# Fitting a helical minibinder to a PemK family protein

The target was a PemK family transcriptional regulator from Bacillales, possibly one domain of the full protein.

Target sequence: MNRYQEYIRQCRANASHGEFFFAKFILPNGVPTERPVFVISDDNDKNDVVICVCTKHPPRDDSEFDYAINIRRKEGSLRTNKIYTVEREQLLNPIRYTIDPDDYTEIINKIKNAIRV

Starting design, a 93-residue minibinder: DIEEVREQIASLNKILRAMLRAVERGDDARYKRLFERFKDKMDDFMDDARDLMESPDPEIRRSGKELRELFQKILDERMNKIDEVREERKRRQ

In silico complex, binder last:
Amino acid sequence: MNRYQEYIRQCRANASHGEFFFAKFILPNGVPTERPVFVISDDNDKNDVVICVCTKHPPRDDSEFDYAINIRRKEGSLRTNKIYTVEREQLLNPIRYTIDPDDYTEIINKIKNAIRV
Amino acid sequence: DIEEVREQIASLNKILRAMLRAVERGDDARYKRLFERFKDKMDDFMDDARDLMESPDPEIRRSGKELRELFQKILDERMNKIDEVREERKRRQ
Repeated sequence: MNRYQEYIRQCRANASHGEFFFAKFILPNGVPTERPVFVISDDNDKNDVVICVCTKHPPRDDSEFDYAINIRRKEGSLRTNKIYTVEREQLLNPIRYTIDPDDYTEIINKIKNAIRV
Repeated sequence: DIEEVREQIASLNKILRAMLRAVERGDDARYKRLFERFKDKMDDFMDDARDLMESPDPEIRRSGKELRELFQKILDERMNKIDEVREERKRRQ
């Protein structure tokens, strides 16, 4: 394992609440894809992490769950109702994108609302 | 564009060569700065290669995949060499 691979391994192992990554998924048709995800769990589970999926579509009108993002100058949405537990091994490279700190409470509330039973 | 991604590979290789020279000289501060720059450029390369792999043109998709795979092999070889030289220098001090 070279220094860059070790750096990525540590990023995956330490991924925690508030961080963005690209993550690897397999679509229902078997085709692999890579999408941005937002980590919402902490780093005390060594194997798994809870994430919200991002999309390249702008926030839907009147959606209570979409939050606007702009990763690499590309308009998109953080979809707080698209919540998954994934393996840390599915995380690829980190993304240097930051949620406005004033919006963190809003995002957390959207997530809580998405999972109310 | 494919040619832009090839130029990014060339730029990443220049950074890797500079990192090797820094470890050969024992210039740890320069090595660390170059590694930070390498991480930034890798992010750009991965994103642009990813964009190619999502092209509606199957030939462009194949080229993006091949360029990412090509550089992964280059990175393994060159970064392993840099790591090896750095470890050897530490043992001698």

The site combined a helical patch around the target's Arg3, Tyr4 and Tyr7 with strands and loops bearing Phe22, Glu34, Arg72, Lys74 and Arg96. The binder met it with its second and third helices.

The structures and binding effects we will look at, however believable, were all computed and never measured. A script chose the edits, always in the binder, and each mutant was built on the running best and compared with it.

## 1. K39L

K39L was predicted to be tolerated, with no real gain. In helix 2, leucine lay against the target's Tyr4 and Tyr7 just as lysine had, suggesting that the carbon chain mattered more than the charge. The starting design remained the running best.

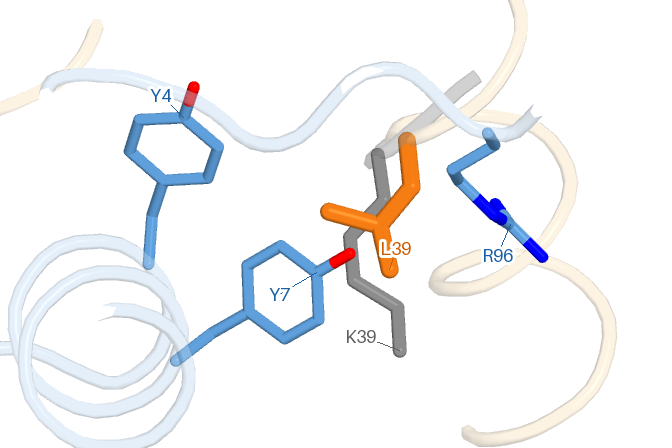
K39L beside the target's Tyr4, Tyr7 and Arg96, with the old side chain gray, the new one orange and target residues blue. In every panel, a dashed line is a polar contact in that particular model; only those that persist from model to model count as bonds in the text.

## 2. F35L/Q72K/D76I

With F35L/Q72K/D76I, predicted affinity was far lower. The binder's Phe35 had covered the target's Arg3, Tyr4 and Tyr7, its Asp76 had hydrogen-bonded to Asn2 and Gln5, and its Gln72 had only grazed Gln5. The mutant could not be placed reliably, so losing the ring or those hydrogen bonds was only a possible cause.

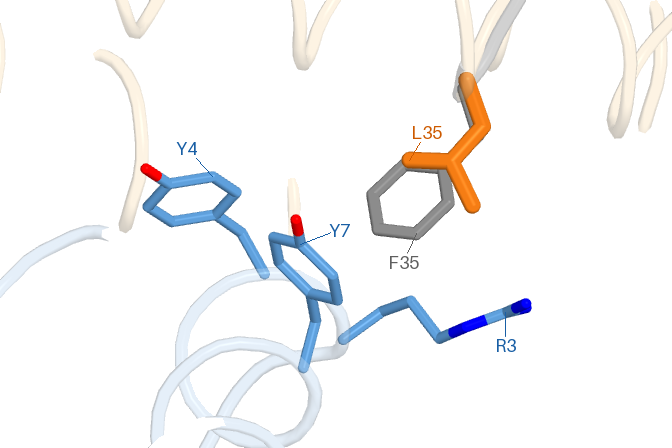
F35L laid onto the earlier design's pose, near the target's Arg3, Tyr4 and Tyr7.

## 3. D40P/D44L/E54I

The modelled interface deteriorated sharply with D40P/D44L/E54I. Proline replaced a salt bridge to the target's Arg96 with simple contact, while Leu44 and Ile54 reached its Arg72 and Lys56. Removing three acids beside basic residues probably hurt, and proline may have strained helix 2.

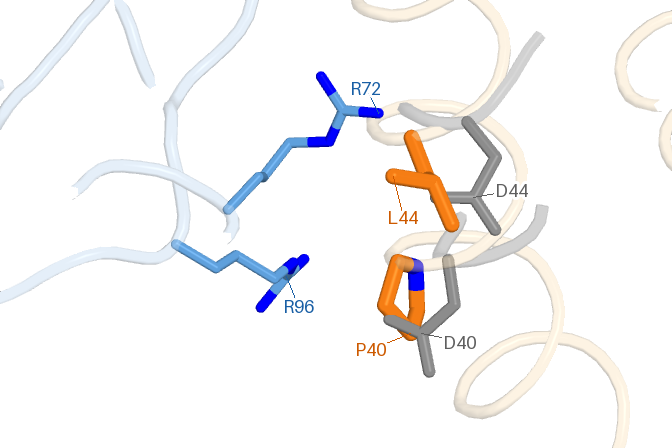
D40P and D44L with the target's Arg72 and Arg96.

## 4. F38G/R50Q/D51Y

F38G/R50Q/D51Y was predicted to be severely damaging, and yielded no trustworthy complex. Previously, Phe38 had leaned on the target's Tyr4, Arg50 had engaged Phe22, Glu34 and Asn93, and Asp51 had paired with Lys74. The edits removed a ring and both charges and put flexible glycine into a helix, so we could not single out a cause.

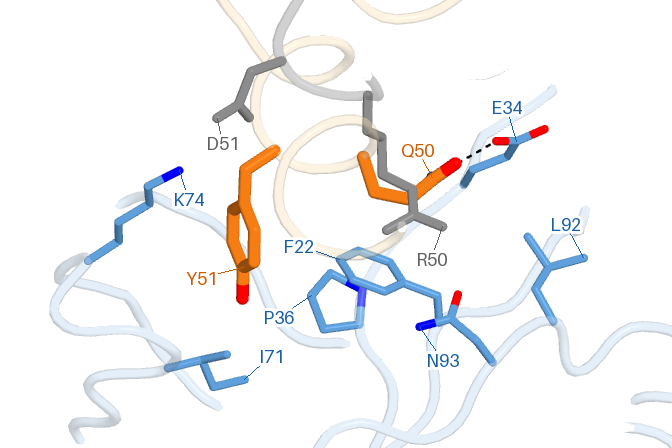
R50Q and D51Y among the target's Phe22, Glu34, Pro36, Ile71, Lys74, Leu92 and Asn93.

## 5. D43T/D47F/D76N

Predicted affinity was higher with D43T/D47F/D76N, which became the running best. Look at position 47 in helix 2. Aspartate had formed a salt bridge with the target's Arg72, whereas phenylalanine nestled among Phe22, Pro36, Ile71, Arg72, Lys74 and Ile95. Those nonpolar groups and long basic side chains offered a natural home for a ring.

Thr43 gave up a salt bridge to Arg96 but hydrogen-bonded to its backbone and touched Arg72 and Ile95, while the binder's Glu36 took over the bridge. Asn76 largely let go of the target's Asn2 and Gln5. Burying the ring seemed the likeliest benefit, although the edits came together.

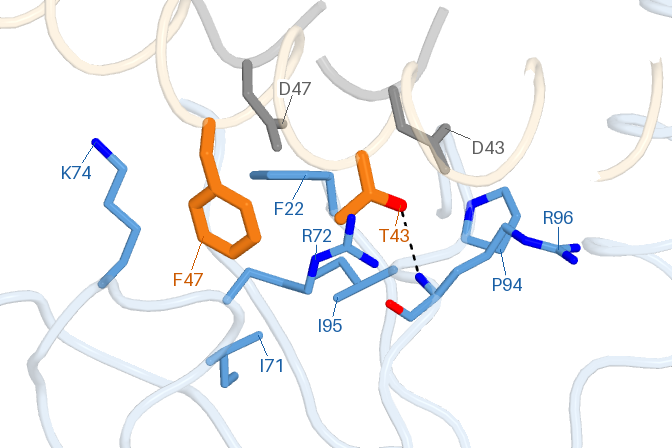
D47F and D43T with the target's Phe22, Ile71, Arg72, Lys74, Pro94, Ile95 and Arg96.

## 6. K39Q/R50E/R68Y

K39Q/R50E/R68Y left predicted affinity about level, and the running best stood. Gln39 hydrogen-bonded to the target's Tyr7. Arg50 had become only loosely engaged, and its replacement formed a salt bridge with Arg35 but sat near the like-charged Glu34. In helix 3, Tyr68 lost arginine's bridge to Glu34. Gains and losses may have cancelled.

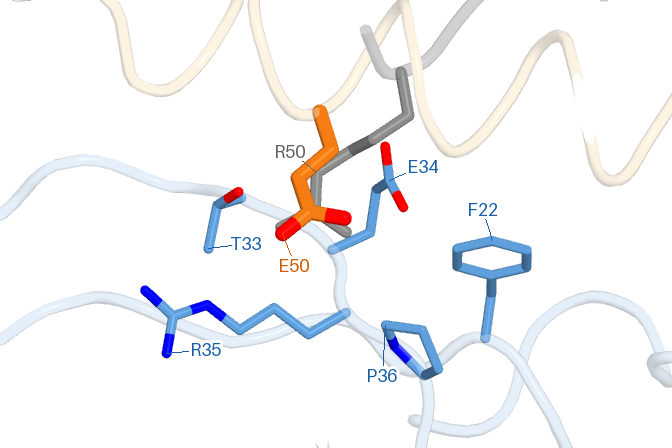
R50E near the target's Phe22, Thr33, Glu34, Arg35 and Pro36.

## 7. K39M/T43D/E66R

For K39M/T43D/E66R, the modelled interface deteriorated greatly. Yet Met39 and Asp43 kept their predecessors' contacts, and position 66 had no lasting target partner either way. Some packing against the target's Arg3 and Tyr4 disappeared, but much of that had also gone in mutant 6. Aspartate beside the target's nonpolar Ile95 may have been costly, though the contacts did not explain the drop.

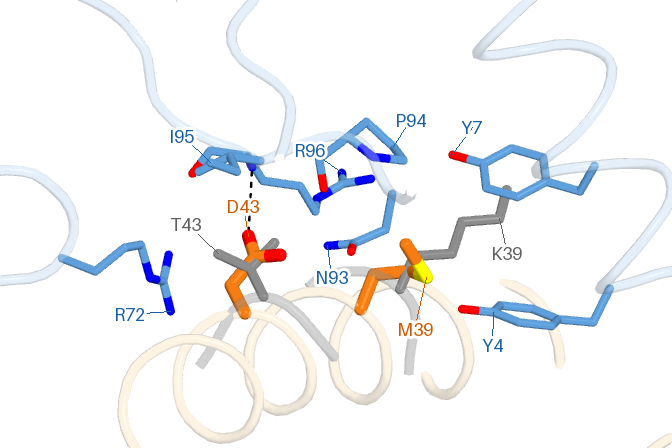
T43D and K39M with the target's Tyr4, Tyr7, Arg72, Asn93, Pro94, Ile95 and Arg96.

## 8. E36D

E36D made little difference to predicted affinity and was not kept. The shorter acid still formed the salt bridge with the target's Arg96, whose flexible side chain could presumably accommodate either length.

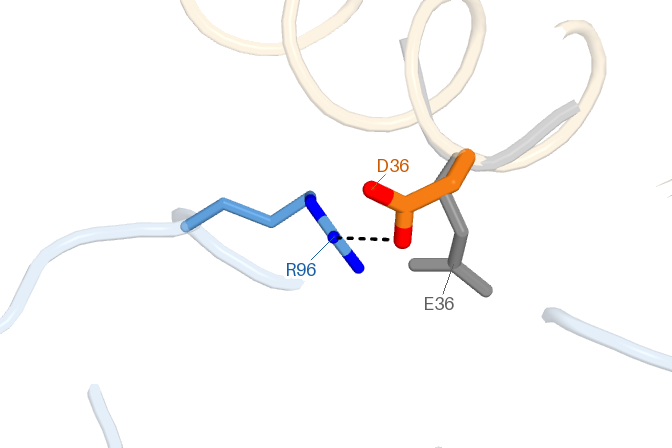
E36D beside the target's Arg96.

## 9. R50I

R50I was predicted to be advantageous and joined the running best. Arginine had merely brushed the target's Phe22, Glu34 and Pro36, while isoleucine settled against Phe22 and Glu34. Here we could credit a single edit. A compact hydrophobic side chain, one helical turn from the binder's Phe47, apparently extended the nonpolar contact.

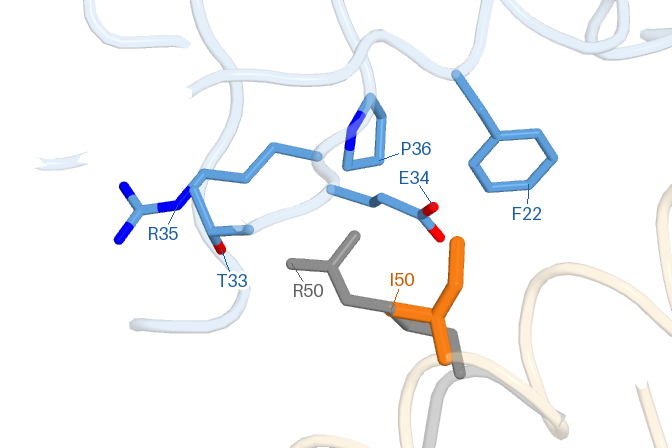
R50I near the target's Phe22, Thr33, Glu34, Arg35 and Pro36.

## 10. E36D/D40Y/D44A

E36D/D40Y/D44A gave lower predicted affinity. Asp40 and Asp44 had both formed salt bridges with the target's Arg72, and Asp40 had added a backbone hydrogen bond. Tyr40 simply rested against Arg72 and Arg96, and Ala44 hardly reached Arg72. Since E36D alone had been neutral, losing the other two acids was the likely cost.

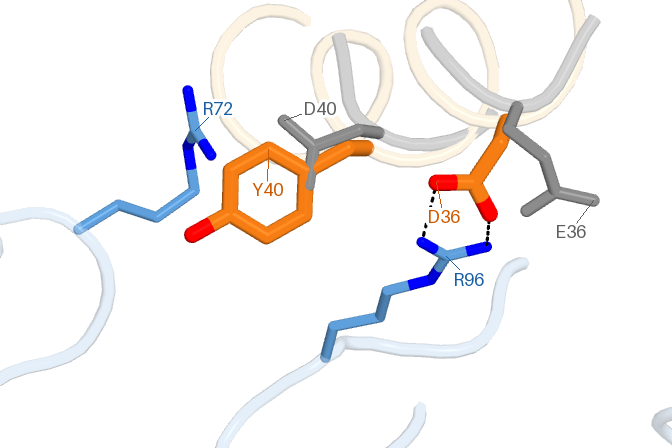
D40Y and E36D with the target's Arg72 and Arg96.

## 11. F35Y/E36L/F47M

Predicted affinity fell steeply with F35Y/E36L/F47M, and no dependable binding arrangement emerged. The edits added a hydroxyl to the ring facing the target's Arg3 and Tyr4, removed an acid paired with Arg96, and took away the ring beside Phe22. Any of these could have contributed.

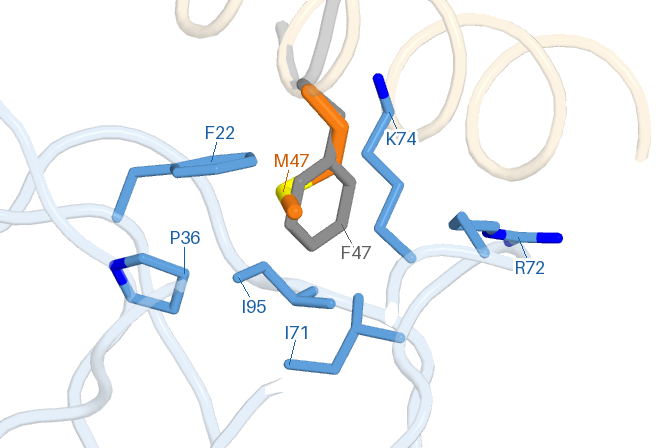
F47M among the target's Phe22, Pro36, Ile71, Arg72, Lys74 and Ile95.

## 12. F38Q/M46L/F47M

F38Q/M46L/F47M was predicted to be highly damaging. Gln38 still touched the target's Tyr4, and Leu46 still met Phe22 and Asn93. Met47, however, missed Pro36 and Ile95, and the binder's Asp40 switched from Arg72 to Arg96. A flexible chain seemed to fill the pocket less well than a ring, although polar Gln38 may also have hurt.

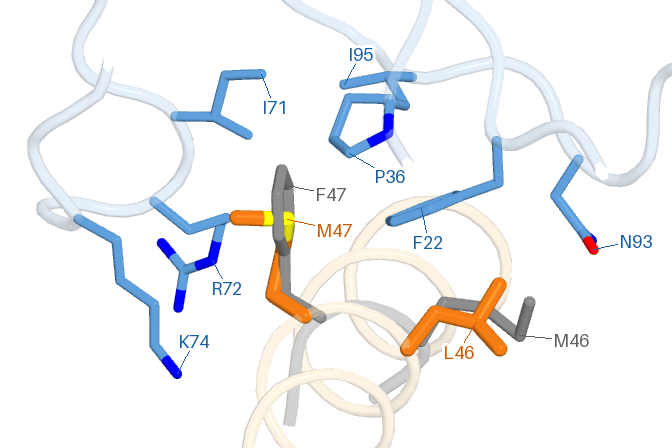
F47M and M46L with the target's Phe22, Pro36, Ile71, Arg72, Lys74, Asn93 and Ile95.

## 13. F47N/R68P/D83E

Under F47N/R68P/D83E, the modelled interface deteriorated badly. Small, polar Asn47 retained only the target's Phe22 as a partner. Pro68 lost the salt bridge to Glu34 and may have distorted helix 3, while Glu83 preserved the contacts with Asn2 and Arg3. The underfilled pocket and the proline were the likelier causes.

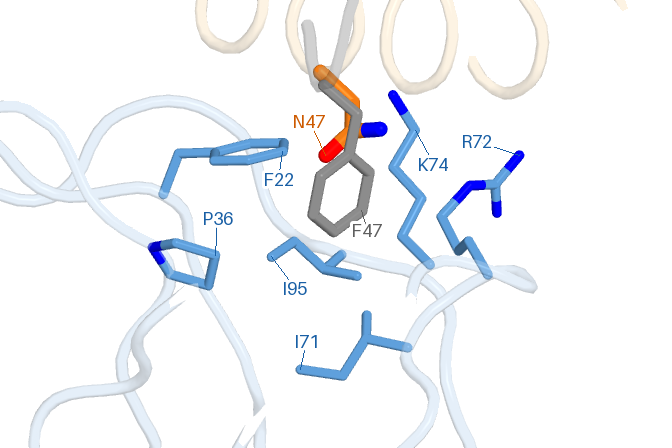
F47N among the target's Phe22, Pro36, Ile71, Arg72, Lys74 and Ile95.

## 14. D40A/F47A/L75N

D40A/F47A/L75N brought much lower predicted affinity. Ala40 lost its bonds to the target's Arg72, Ala47 reached just Phe22 and Arg72, and Asn75 scarcely met Tyr4, where leucine had rested. Each edit thinned the interface, so the cost was plausibly shared.

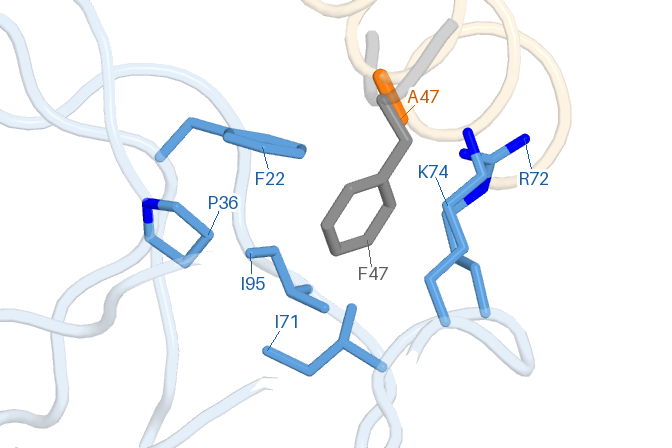
F47A among the target's Phe22, Pro36, Ile71, Arg72, Lys74 and Ile95.

## 15. M42I/T43K/F47I

M42I/T43K/F47I was predicted to be strongly damaging. Ile42 kept the contact with the target's Tyr4. Lys43 lost threonine's hydrogen bonds to the Pro94 and Arg96 backbone and brought positive charge near Arg96. Ile47 touched only Phe22 and Arg72, suggesting that hydrophobicity without the ring's size and shape was insufficient.

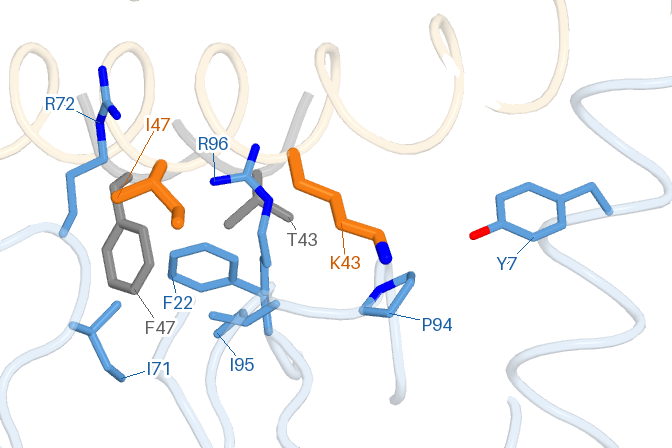
M42I's companion edits, F47I and T43K, with the target's Tyr7, Phe22, Ile71, Arg72, Pro94, Ile95 and Arg96.

## 16. K39L/N80D/R86D

K39L/N80D/R86D was predicted to be tolerated, without displacing the running best. Leu39 kept lysine's contacts with the target's Tyr7 and Arg96, and Asp80 kept the hydrogen bond to Asn2. Asp86 turned a like-charge encounter with Arg3 into a salt bridge, but some packing against Arg3 and Tyr4 was lost, perhaps offsetting it.

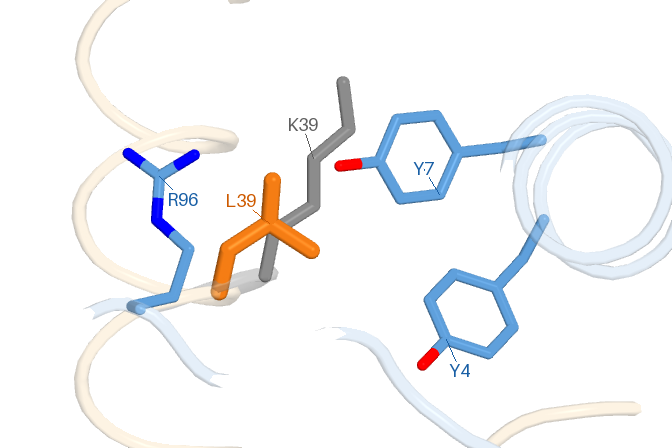
K39L beside the target's Tyr4, Tyr7 and Arg96.

## What this target wanted from a binder

The overall best was mutant 9, carrying D43T/D47F/R50I/D76N. Its modelled interface was confidently placed and greatly improved over the start.

Final sequence: DIEEVREQIASLNKILRAMLRAVERGDDARYKRLFERFKDKMTDFMFDAIDLMESPDPEIRRSGKELRELFQKILNERMNKIDEVREERKRRQ

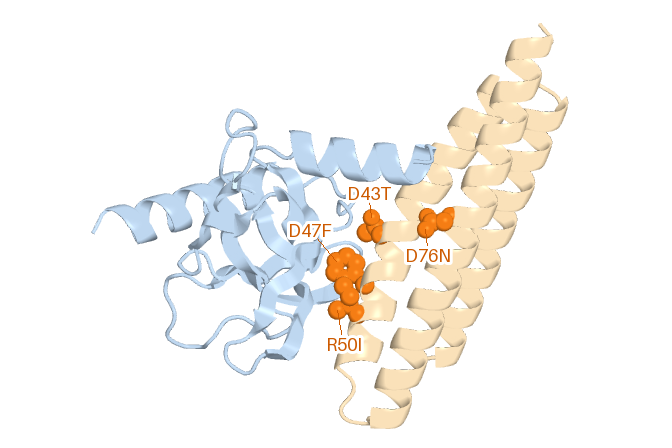
The final complex, with the target pale blue, the binder pale orange and side chains differing from the start as orange spheres.

So what did the predictions favor? At the center, they favored phenylalanine at binder position 47, between the target's Phe22, Pro36, Ile71 and Ile95. Every mutant that replaced it fared far worse, though each carried other edits. Beside it they favored hydrophobic isoleucine at 50, the only gain isolated to one edit, and small, uncharged threonine at 43.

Around that center, the favored design offered acids to the target's basic residues: position 36 to Arg96, 40 and 44 to Arg72, 48 and 51 to Lys74, and 54 to Lys56. It covered the target's Tyr4 with nonpolar Phe35, Phe38, Met42, Leu75 and Met79. Position 39 accepted leucine or glutamine, and 36 accepted either acid.

The predictions argued against shrinking the central ring, charging position 43, stripping the acids facing Arg72, thinning the cover over Tyr4, and putting proline or glycine into the binding helices. Those warnings all rested on combined edits.